The target was a thioredoxin domain-containing protein from Vibrio, possibly a single domain of it.

Target sequence: MQSPFIVEITEQNFREALEGSMNTPVLIHFWANAQPESAQILPELQSLAQQYNGAFTLALLNCEDQPALASQCGVQALPTIALF

Starting nanobody, numbered sequentially along the chain: QVQLVESGGGLVQAGGSLRLACIASGRTSRVQAYAWFRQAPGKEREFVAAILVTVDITYYGESVKGRFTISRDNAKNTVYLQMNRLKPEDTAVYFCAAPGGIVFSPYDPEDYDFWGQGTQVTVSS

Predicted complex (target, then binder):
């Protein structure tokens, strides 16, 4: 993890990340390499999360690595976001 | 229900600037984002820009990146689109939109539930 304000979402940490939204807003960014627009914005989002210094958590969910989670969240097109 | 009303459109020469405003009213406390889309005659709606409510993160369409800036005024429930260095291809009806839920694709008009009536922007050569 490159920053305490940025987390990569997996099945192991998904519930904990959502529970953390009770204290700090969580932005989940759903992306895939197959959809270049969703990947191209990653550096900008990561920079913003660092600039905001903990005002929100950036949760990155790679849909190629986590297709079941993406499906459970209702993701149909990329990029998709969810705000908690 | 959320109501969105656009203003600020008009006729402008190429190279000029316009500032659009979108005033949101109604049950706005649950709105997660605001966006601008545009539609030229005979074309599909095109994503222009979006801004998230909680943290002011912004998204831009490739054709407007670097020229347009989206911003918010929380006190007035107003979203702005500053359009600089306008080109004839920016001519379109500009719509303000908001999603109805917390999961949406910022770029996809089908994920937006609330729409304004639109304001015409015409850029002359």
């Amino acid at each position: 993890m490159q920053s305490p304000f940025i987390v990569e979402i997996t099945e192991q940490n998904f519930r904990e990340a959502l529970e953390g939204s009770m204290n700090t807003p969580v932005l989940i960014h759903f992306w895939a390499n197959a959809q270049p627009e969703s990947a191209q914005i990653l550096p900008e989002l990561q920079s913003l999360a660092q600039q905001y210094n903990g005002a929100f958590t950036l949760a990155l969910l790679n849909c190629e690595d986590q297709p079941a989670l993406a499906s459970q969240c209702g993701v149909q097109a990329l990029p998709t976001i969810a705000l908690f | 229900q959320v109501q969105l009303v656009e203003s600020g459109g008009g006729l402008v020469q190429a190279g000029g600037s316009l500032r659009l405003a979108c005033i949101a009213s109604g049950r706005t406390s649950r709105v997660q984002a605001y966006a601008w889309f545009r539609q030229a005659p005979g074309k599909e709606r095109e994503f222009v820009a979006a801004i998230l409510v909680t943290v002011d993160i912004t998204y831009y369409g490739e054709s407007v990146k670097g020229r347009f800036t989206i911003s918010r005024d929380n006190a007035k429930n107003t979203v702005y689109l500053q359009m600089n260095r306008l080109k004839p291809e920016d001519t379109a009806v500009y719509f303000c939109a908001a999603p109805g839920g917390i999961v949406f694709s910022p770029y996809d008009p089908e994920d937006y539930d609330f729409w304004g009536q639109g304001t015409q922007v015409t850029v002359s050569s």

All structures and effects described here were predicted by computation, and none was measured experimentally.

## Mutant 1: L52->Y

The binder's L52, in CDR2, lay against the target's strand residues L27 and I81. The predicted effect of L52->Y was a large loss in affinity. No reliable binding pose emerged, perhaps because the space that held a leucine could not take a rigid aromatic ring. The starting sequence remained the working design.

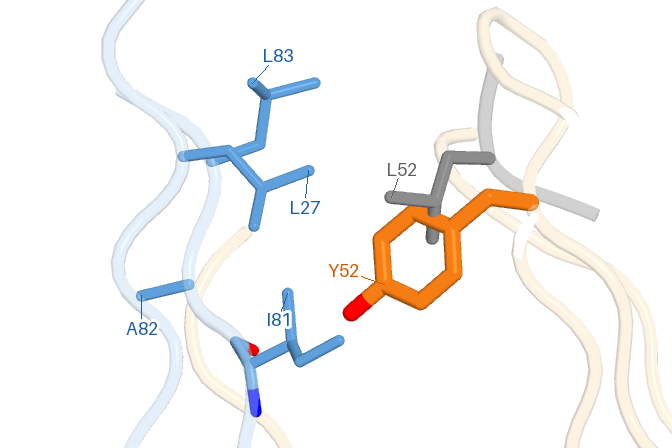
L52->Y beside target residues L27, I81, A82 and L83, with the old side chain in gray, the new one in orange and the target in blue. Each close-up shows one of several predicted models, with close polar atoms joined by dashes; a bond that most other predictions lack is treated as absent in the text.

## Mutant 2: S105->A

The binder's S105, in CDR3, formed a hydrogen bond to the backbone of target P79. With S105->A, predicted binding improved over the working design. The alanine rested against target A77, and binder Y59 gained contact with target I81. The serine's hydrogen bond was evidently dispensable, and a small nonpolar group may have suited this loop better. The change was carried forward.

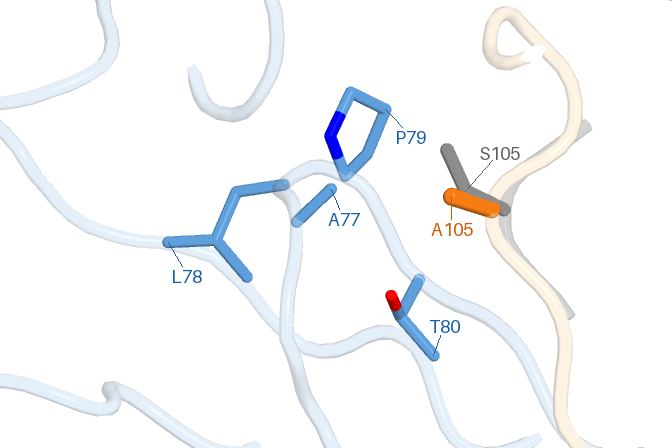
S105->A beside target residues A77, L78, P79 and T80.

## Mutant 3: P106->V

The binder's P106, in CDR3, sat against target I81. Swapping in valine was predicted to leave a weaker binder, and the change was dropped. V106 touched target P79 and I81 and made a backbone hydrogen bond with P79. Binder I57 also reached target L45, while Y59 lost I81. The added contacts do not explain the decline, but proline's ring may have helped hold the loop in shape.

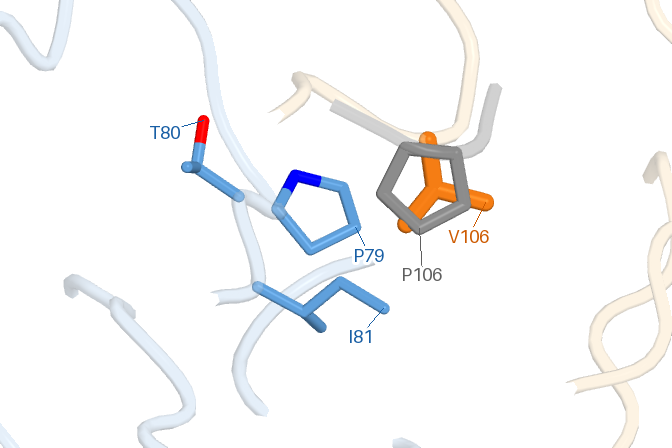
P106->V beside target residues P79, T80 and I81.

## Mutant 4: L52->Y

L52->Y was tried again, now alongside A105, replacing the leucine that contacted target L27 and I81. In the modelled complex, this mutant bound far less favorably than the working design. It again lacked a dependable pose, suggesting that the change in CDR3 had done nothing to accommodate tyrosine. Leucine was retained.

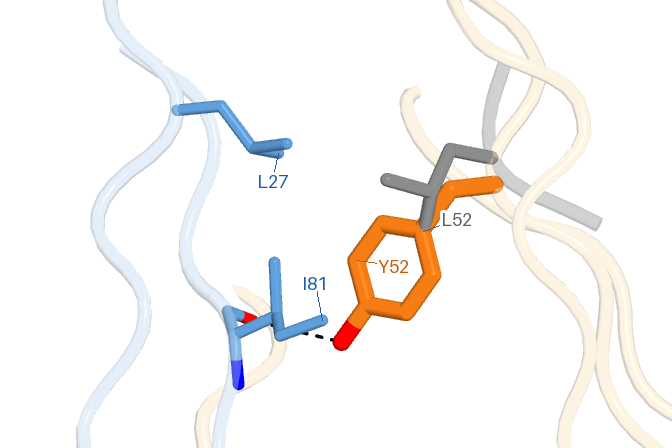
L52->Y beside target residues L27 and I81.

## Mutant 5: Q32->V + V55->L

In the working design, Q32 of CDR1 only grazed target L83, while V55 of CDR2 contacted target Y52 and F56. The forecast for Q32->V + V55->L was a gain in affinity. V32 settled against L83, and L55 kept the F56 contact while making a backbone hydrogen bond to Y52. Binder T54 lost contact with target P25. Both new side chains plausibly suited these hydrophobic surroundings, although their contributions could not be separated. Both were carried forward.

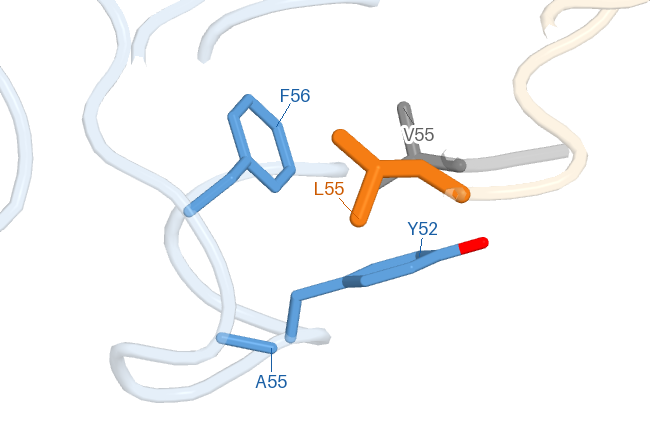
V55->L beside target residues Y52, A55 and F56.

## Mutant 6: I102->Y

The binder's I102, in CDR3, paired its backbone with that of target L83 and laid its side chain against F84. With I102->Y, predicted binding deteriorated sharply. The tyrosine instead contacted target A70 and V75 and hydrogen bonded to the V75 backbone, while binder Y107 lost target E37. The larger ring appeared to pull this position out of its strand pairing, a loss the new contacts probably could not offset. Isoleucine stayed.

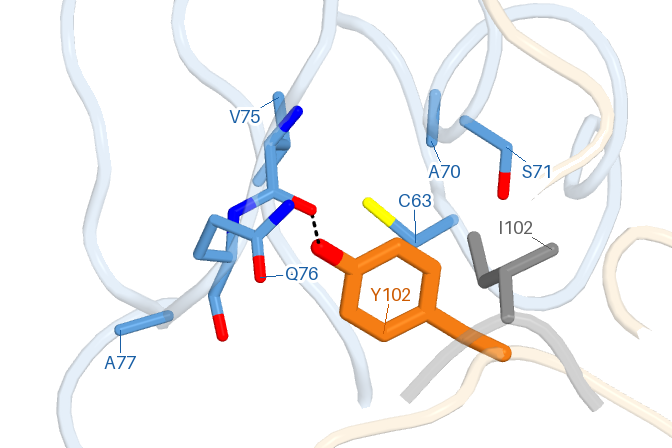
I102->Y near target residues A70, S71, V75 and Q76, with the old binder laid onto the new pose.

## Mutant 7: L55->I

The binder's L55 contacted target F56 and made a backbone hydrogen bond to target Y52. Swapping in isoleucine was expected to leave about as good a binder. I55 kept F56 and gained target L27, but lacked the hydrogen bond. The site seemed to accept either shape of a medium-sized aliphatic side chain. With no clear advantage to the change, the working design kept leucine.

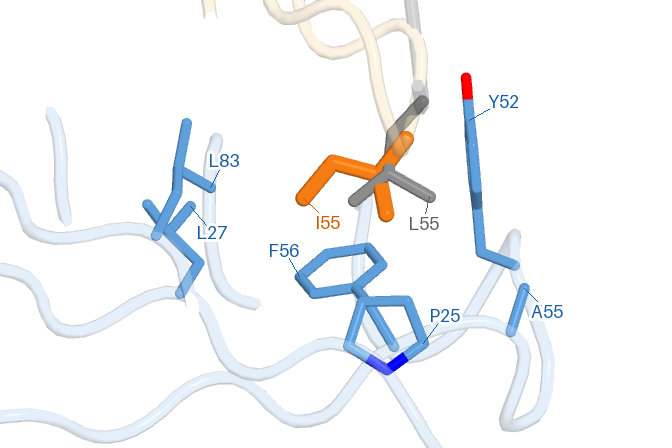
L55->I beside target residues L27, Y52, A55 and F56.

## Mutant 8: Y107->A

The binder's Y107, in CDR3, lay against E37 in a target helix and P79 in a target loop. In the modelled complex, the Y107->A mutant bound much less favorably and was discarded. Alanine made no stable contact with the target, and a salt bridge between the binder's framework residue K65 and target E44 disappeared. The ring probably both filled this site and steadied the nanobody's orientation.

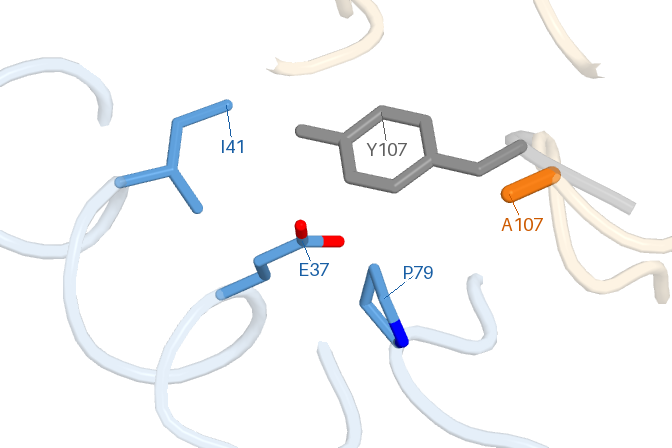
Y107->A near target residues E37, I41 and P79.

## Mutant 9: I57->R + Y59->M

In CDR2, the binder's I57 touched target F56, and Y59 touched target I41 and I81. The prediction for I57->R + Y59->M was a large loss in affinity, and neither change was kept. The mutant could not be placed on the target with confidence. A charge beside hydrophobic residues could have been costly, as could the loss of the tyrosine ring, but the two effects were not isolated.

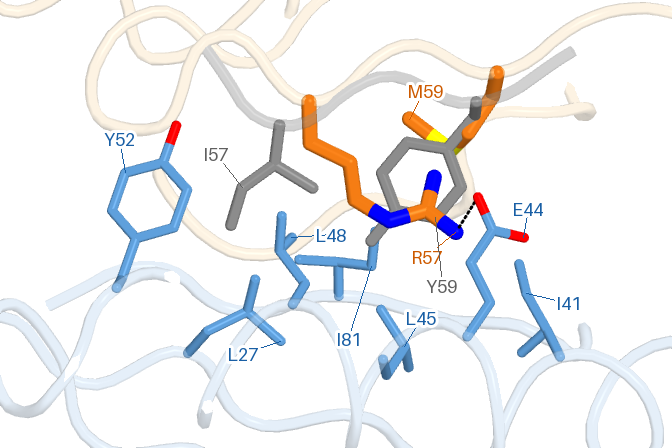
I57->R + Y59->M among target residues L27, I41, E44, L45, L48, Y52 and I81.

## Mutant 10: F104->D

The binder's F104, in CDR3, met target I81 through both side-chain packing and a backbone hydrogen bond. With F104->D, computed binding fell far below that of the working design, and no convincing pose was found. Aspartate removed a broad nonpolar surface and probably brought a charge where it would be poorly solvated. Phenylalanine was retained.

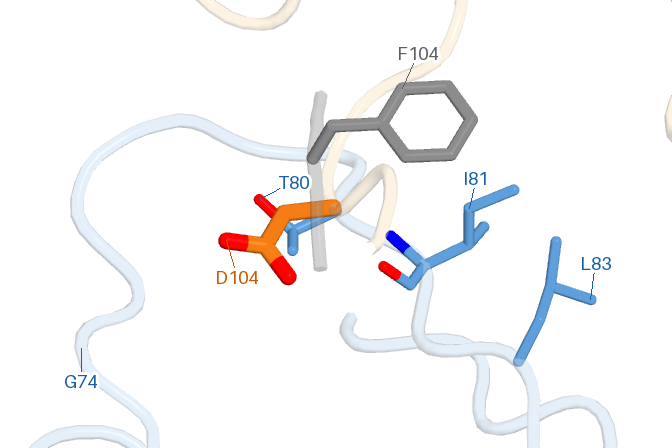
F104->D near target residues G74, T80, I81 and L83, with the mutant laid onto the earlier design's pose.

## Mutant 11: A105->H

The binder's A105 now only brushed target A77, P79 and T80. Swapping in histidine was predicted to leave a much weaker binder, whose position on the target was uncertain. Since both serine and alanine had been accommodated, the likeliest reading was that this site had room only for a small side chain. Alanine stayed.

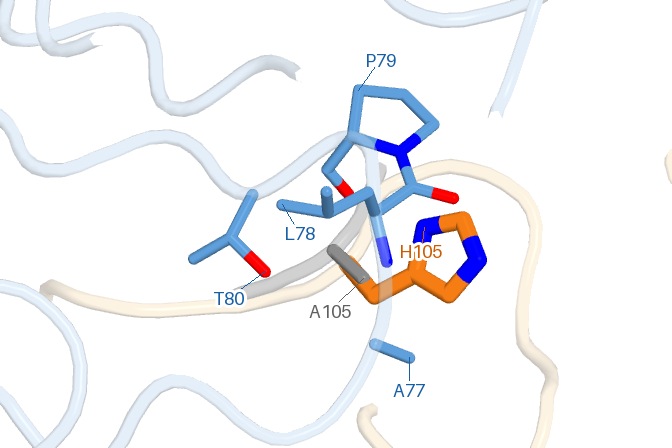
A105->H beside target residues A77, L78, P79 and T80.

## Mutant 12: D56->G

The binder's D56, in CDR2, made only glancing contact with target Y52. In the modelled complex, the D56->G mutant bound more favorably and became the working design. Glycine's contact with Y52 was just as marginal, so the contacts did not explain the gain. It may have eased the backbone turn between binder L55 and I57, or removed an unhelpful charge beside a hydrophobic patch.

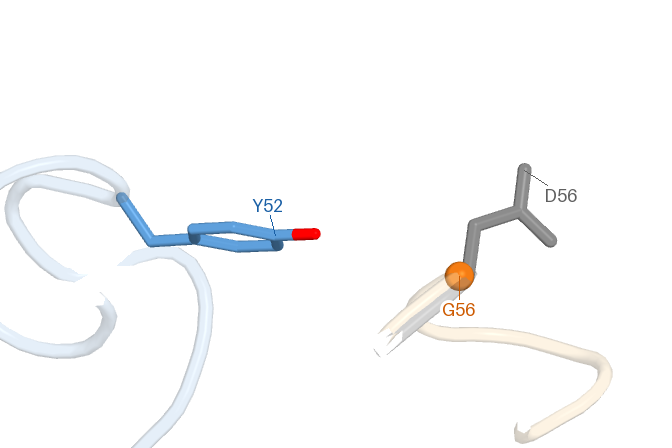
D56->G beside target residue Y52.

## Mutant 13: L52->I + I102->L

The binder's L52 contacted target L27, I81 and L83, while I102 paired with the L83 backbone and touched F84. The expected result of L52->I + I102->L was a loss in affinity, and the pair was dropped. I52 kept I81 and L83 but lost L27, and L102 kept the backbone bond but lost F84. Because size and hydrophobicity were unchanged, side-chain branching probably mattered, though neither change could be blamed individually.

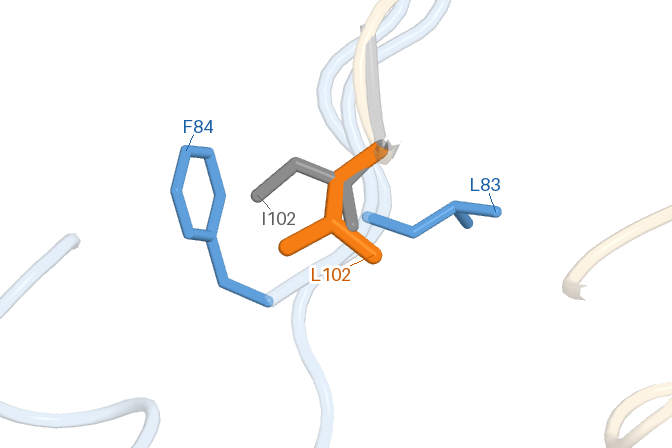
I102->L beside target residues L83 and F84.

## Mutant 14: L55->T

The binder's L55 still lay against target F56, with its backbone hydrogen bond to target Y52. With L55->T, predicted binding deteriorated relative to the working design. Threonine preserved both interactions, so the contacts alone gave no explanation. Its smaller, more polar side chain probably covered the aromatic patch less well than leucine or isoleucine had. Leucine was kept.

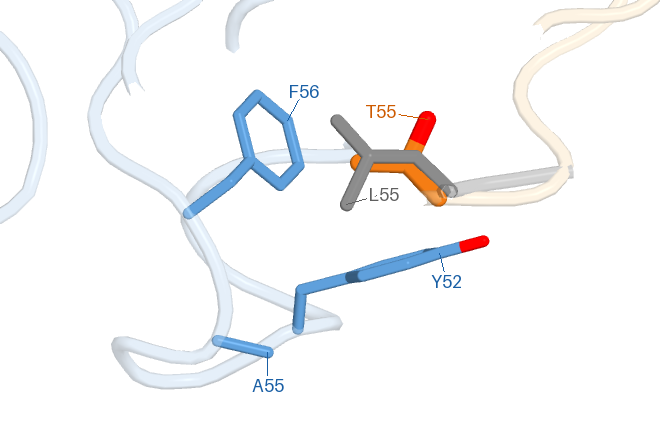
L55->T beside target residues Y52, A55 and F56.

## Mutant 15: L55->F + F104->H

These changes replaced binder L55, which engaged target Y52 and F56, and binder F104, which hydrogen bonded to and lay against target I81. Swapping in L55->F + F104->H was predicted to leave a far weaker binder, and no trustworthy pose emerged. A polar residue at 104 may have been unsuitable, as aspartate had seemed to be, but phenylalanine could also have crowded position 55. Neither change was adopted.

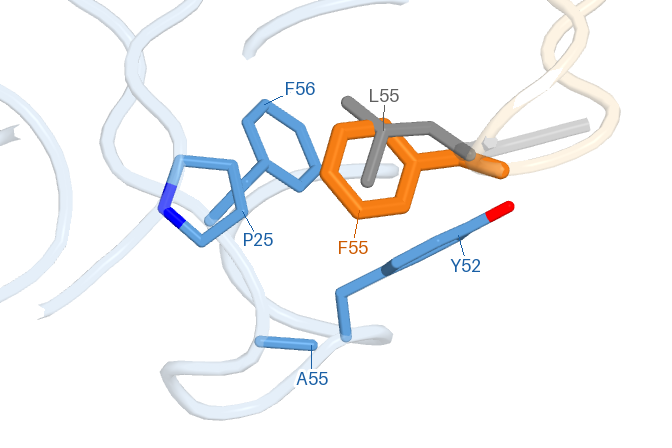
L55->F near target residues P25, Y52, A55 and F56, with the mutant laid onto the earlier design's pose.

## Mutant 16: Y107->S

The binder's Y107 continued to rest against target E37 and P79. In the modelled complex, the Y107->S mutant bound far less favorably. Like alanine, serine held no lasting contact with the target, and the salt bridge from binder K65 to target E44 was again lost. A hydroxyl on a short side chain apparently could not replace the reach and surface of the ring, so tyrosine stayed.

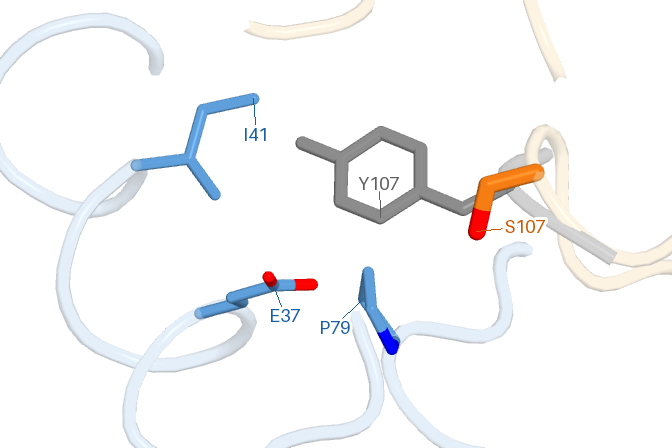
Y107->S near target residues E37, I41 and P79.

## Mutant 17: V31->I

The binder's V31, in CDR1, had no consistent contact with the target. The prediction for V31->I was no real difference in affinity. Isoleucine did not engage the target either, which probably explained the indifference, although binder Y107 lost its contact with target E37. The change was not carried forward.

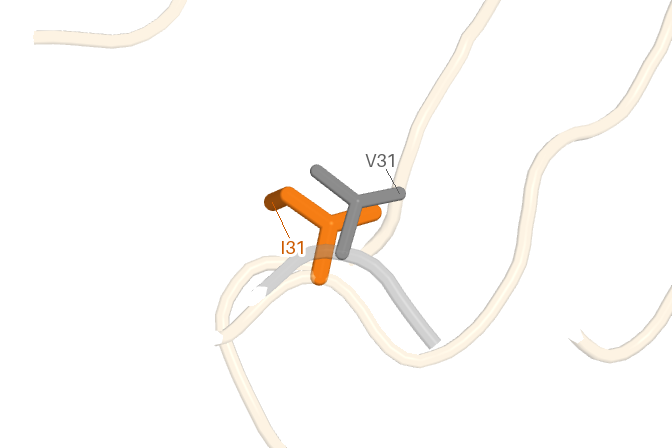
V31->I, with no target residue close enough to be drawn.

## The resulting design and the target's preferences

The best design was mutant 12, which carried Q32->V + V55->L + D56->G + S105->A. It had a confidently modelled interface and was predicted to bind far better than the starting nanobody.

Final sequence: QVQLVESGGGLVQAGGSLRLACIASGRTSRVVAYAWFRQAPGKEREFVAAILVTLGITYYGESVKGRFTISRDNAKNTVYLQMNRLKPEDTAVYFCAAPGGIVFAPYDPEDYDFWGQGTQVTVSS

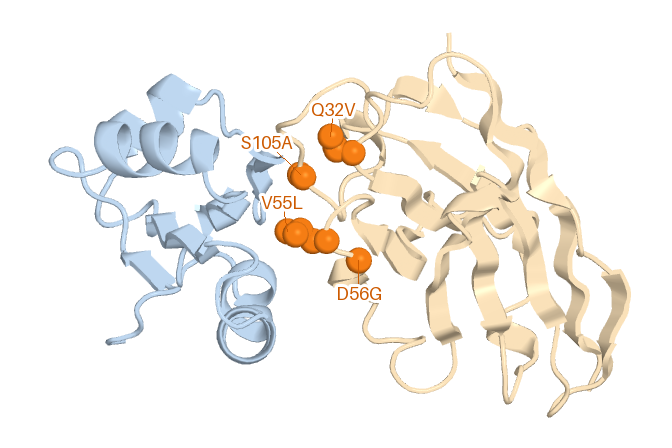
The whole final complex, with the target in pale blue, the binder in pale orange and the side chains that differ from the start as orange spheres.

The predictions favored a largely hydrophobic interface built on the target's I81 to F84 strand. In the binder, I102 and F104 paired with the strand's backbone and covered F84 and I81, while V103 met A82 and P106 met I81. The preferred side chains were isoleucine at 102, a nonpolar ring at 104, a small residue at 105, proline at 106 and a large one, here tyrosine, at 107 to reach target E37 and P79.

Outside CDR3, the predictions favored leucine at binder position 52 against target L27, I81 and L83, leucine or isoleucine at 55 against target F56, and glycine at 56. Binder V32, I57 and Y59 covered more nonpolar surface, though none was tested alone, and K65 added a salt bridge to target E44.

The changes to avoid, by these predictions, were bulky rings at binder positions 52, 102 and 105, a charge at 104, a small polar residue at 55, valine at 106 and a shortened side chain at 107. New hydrogen bonds did not rescue mutants that appeared to disturb the strand pairing or the shape of the loop.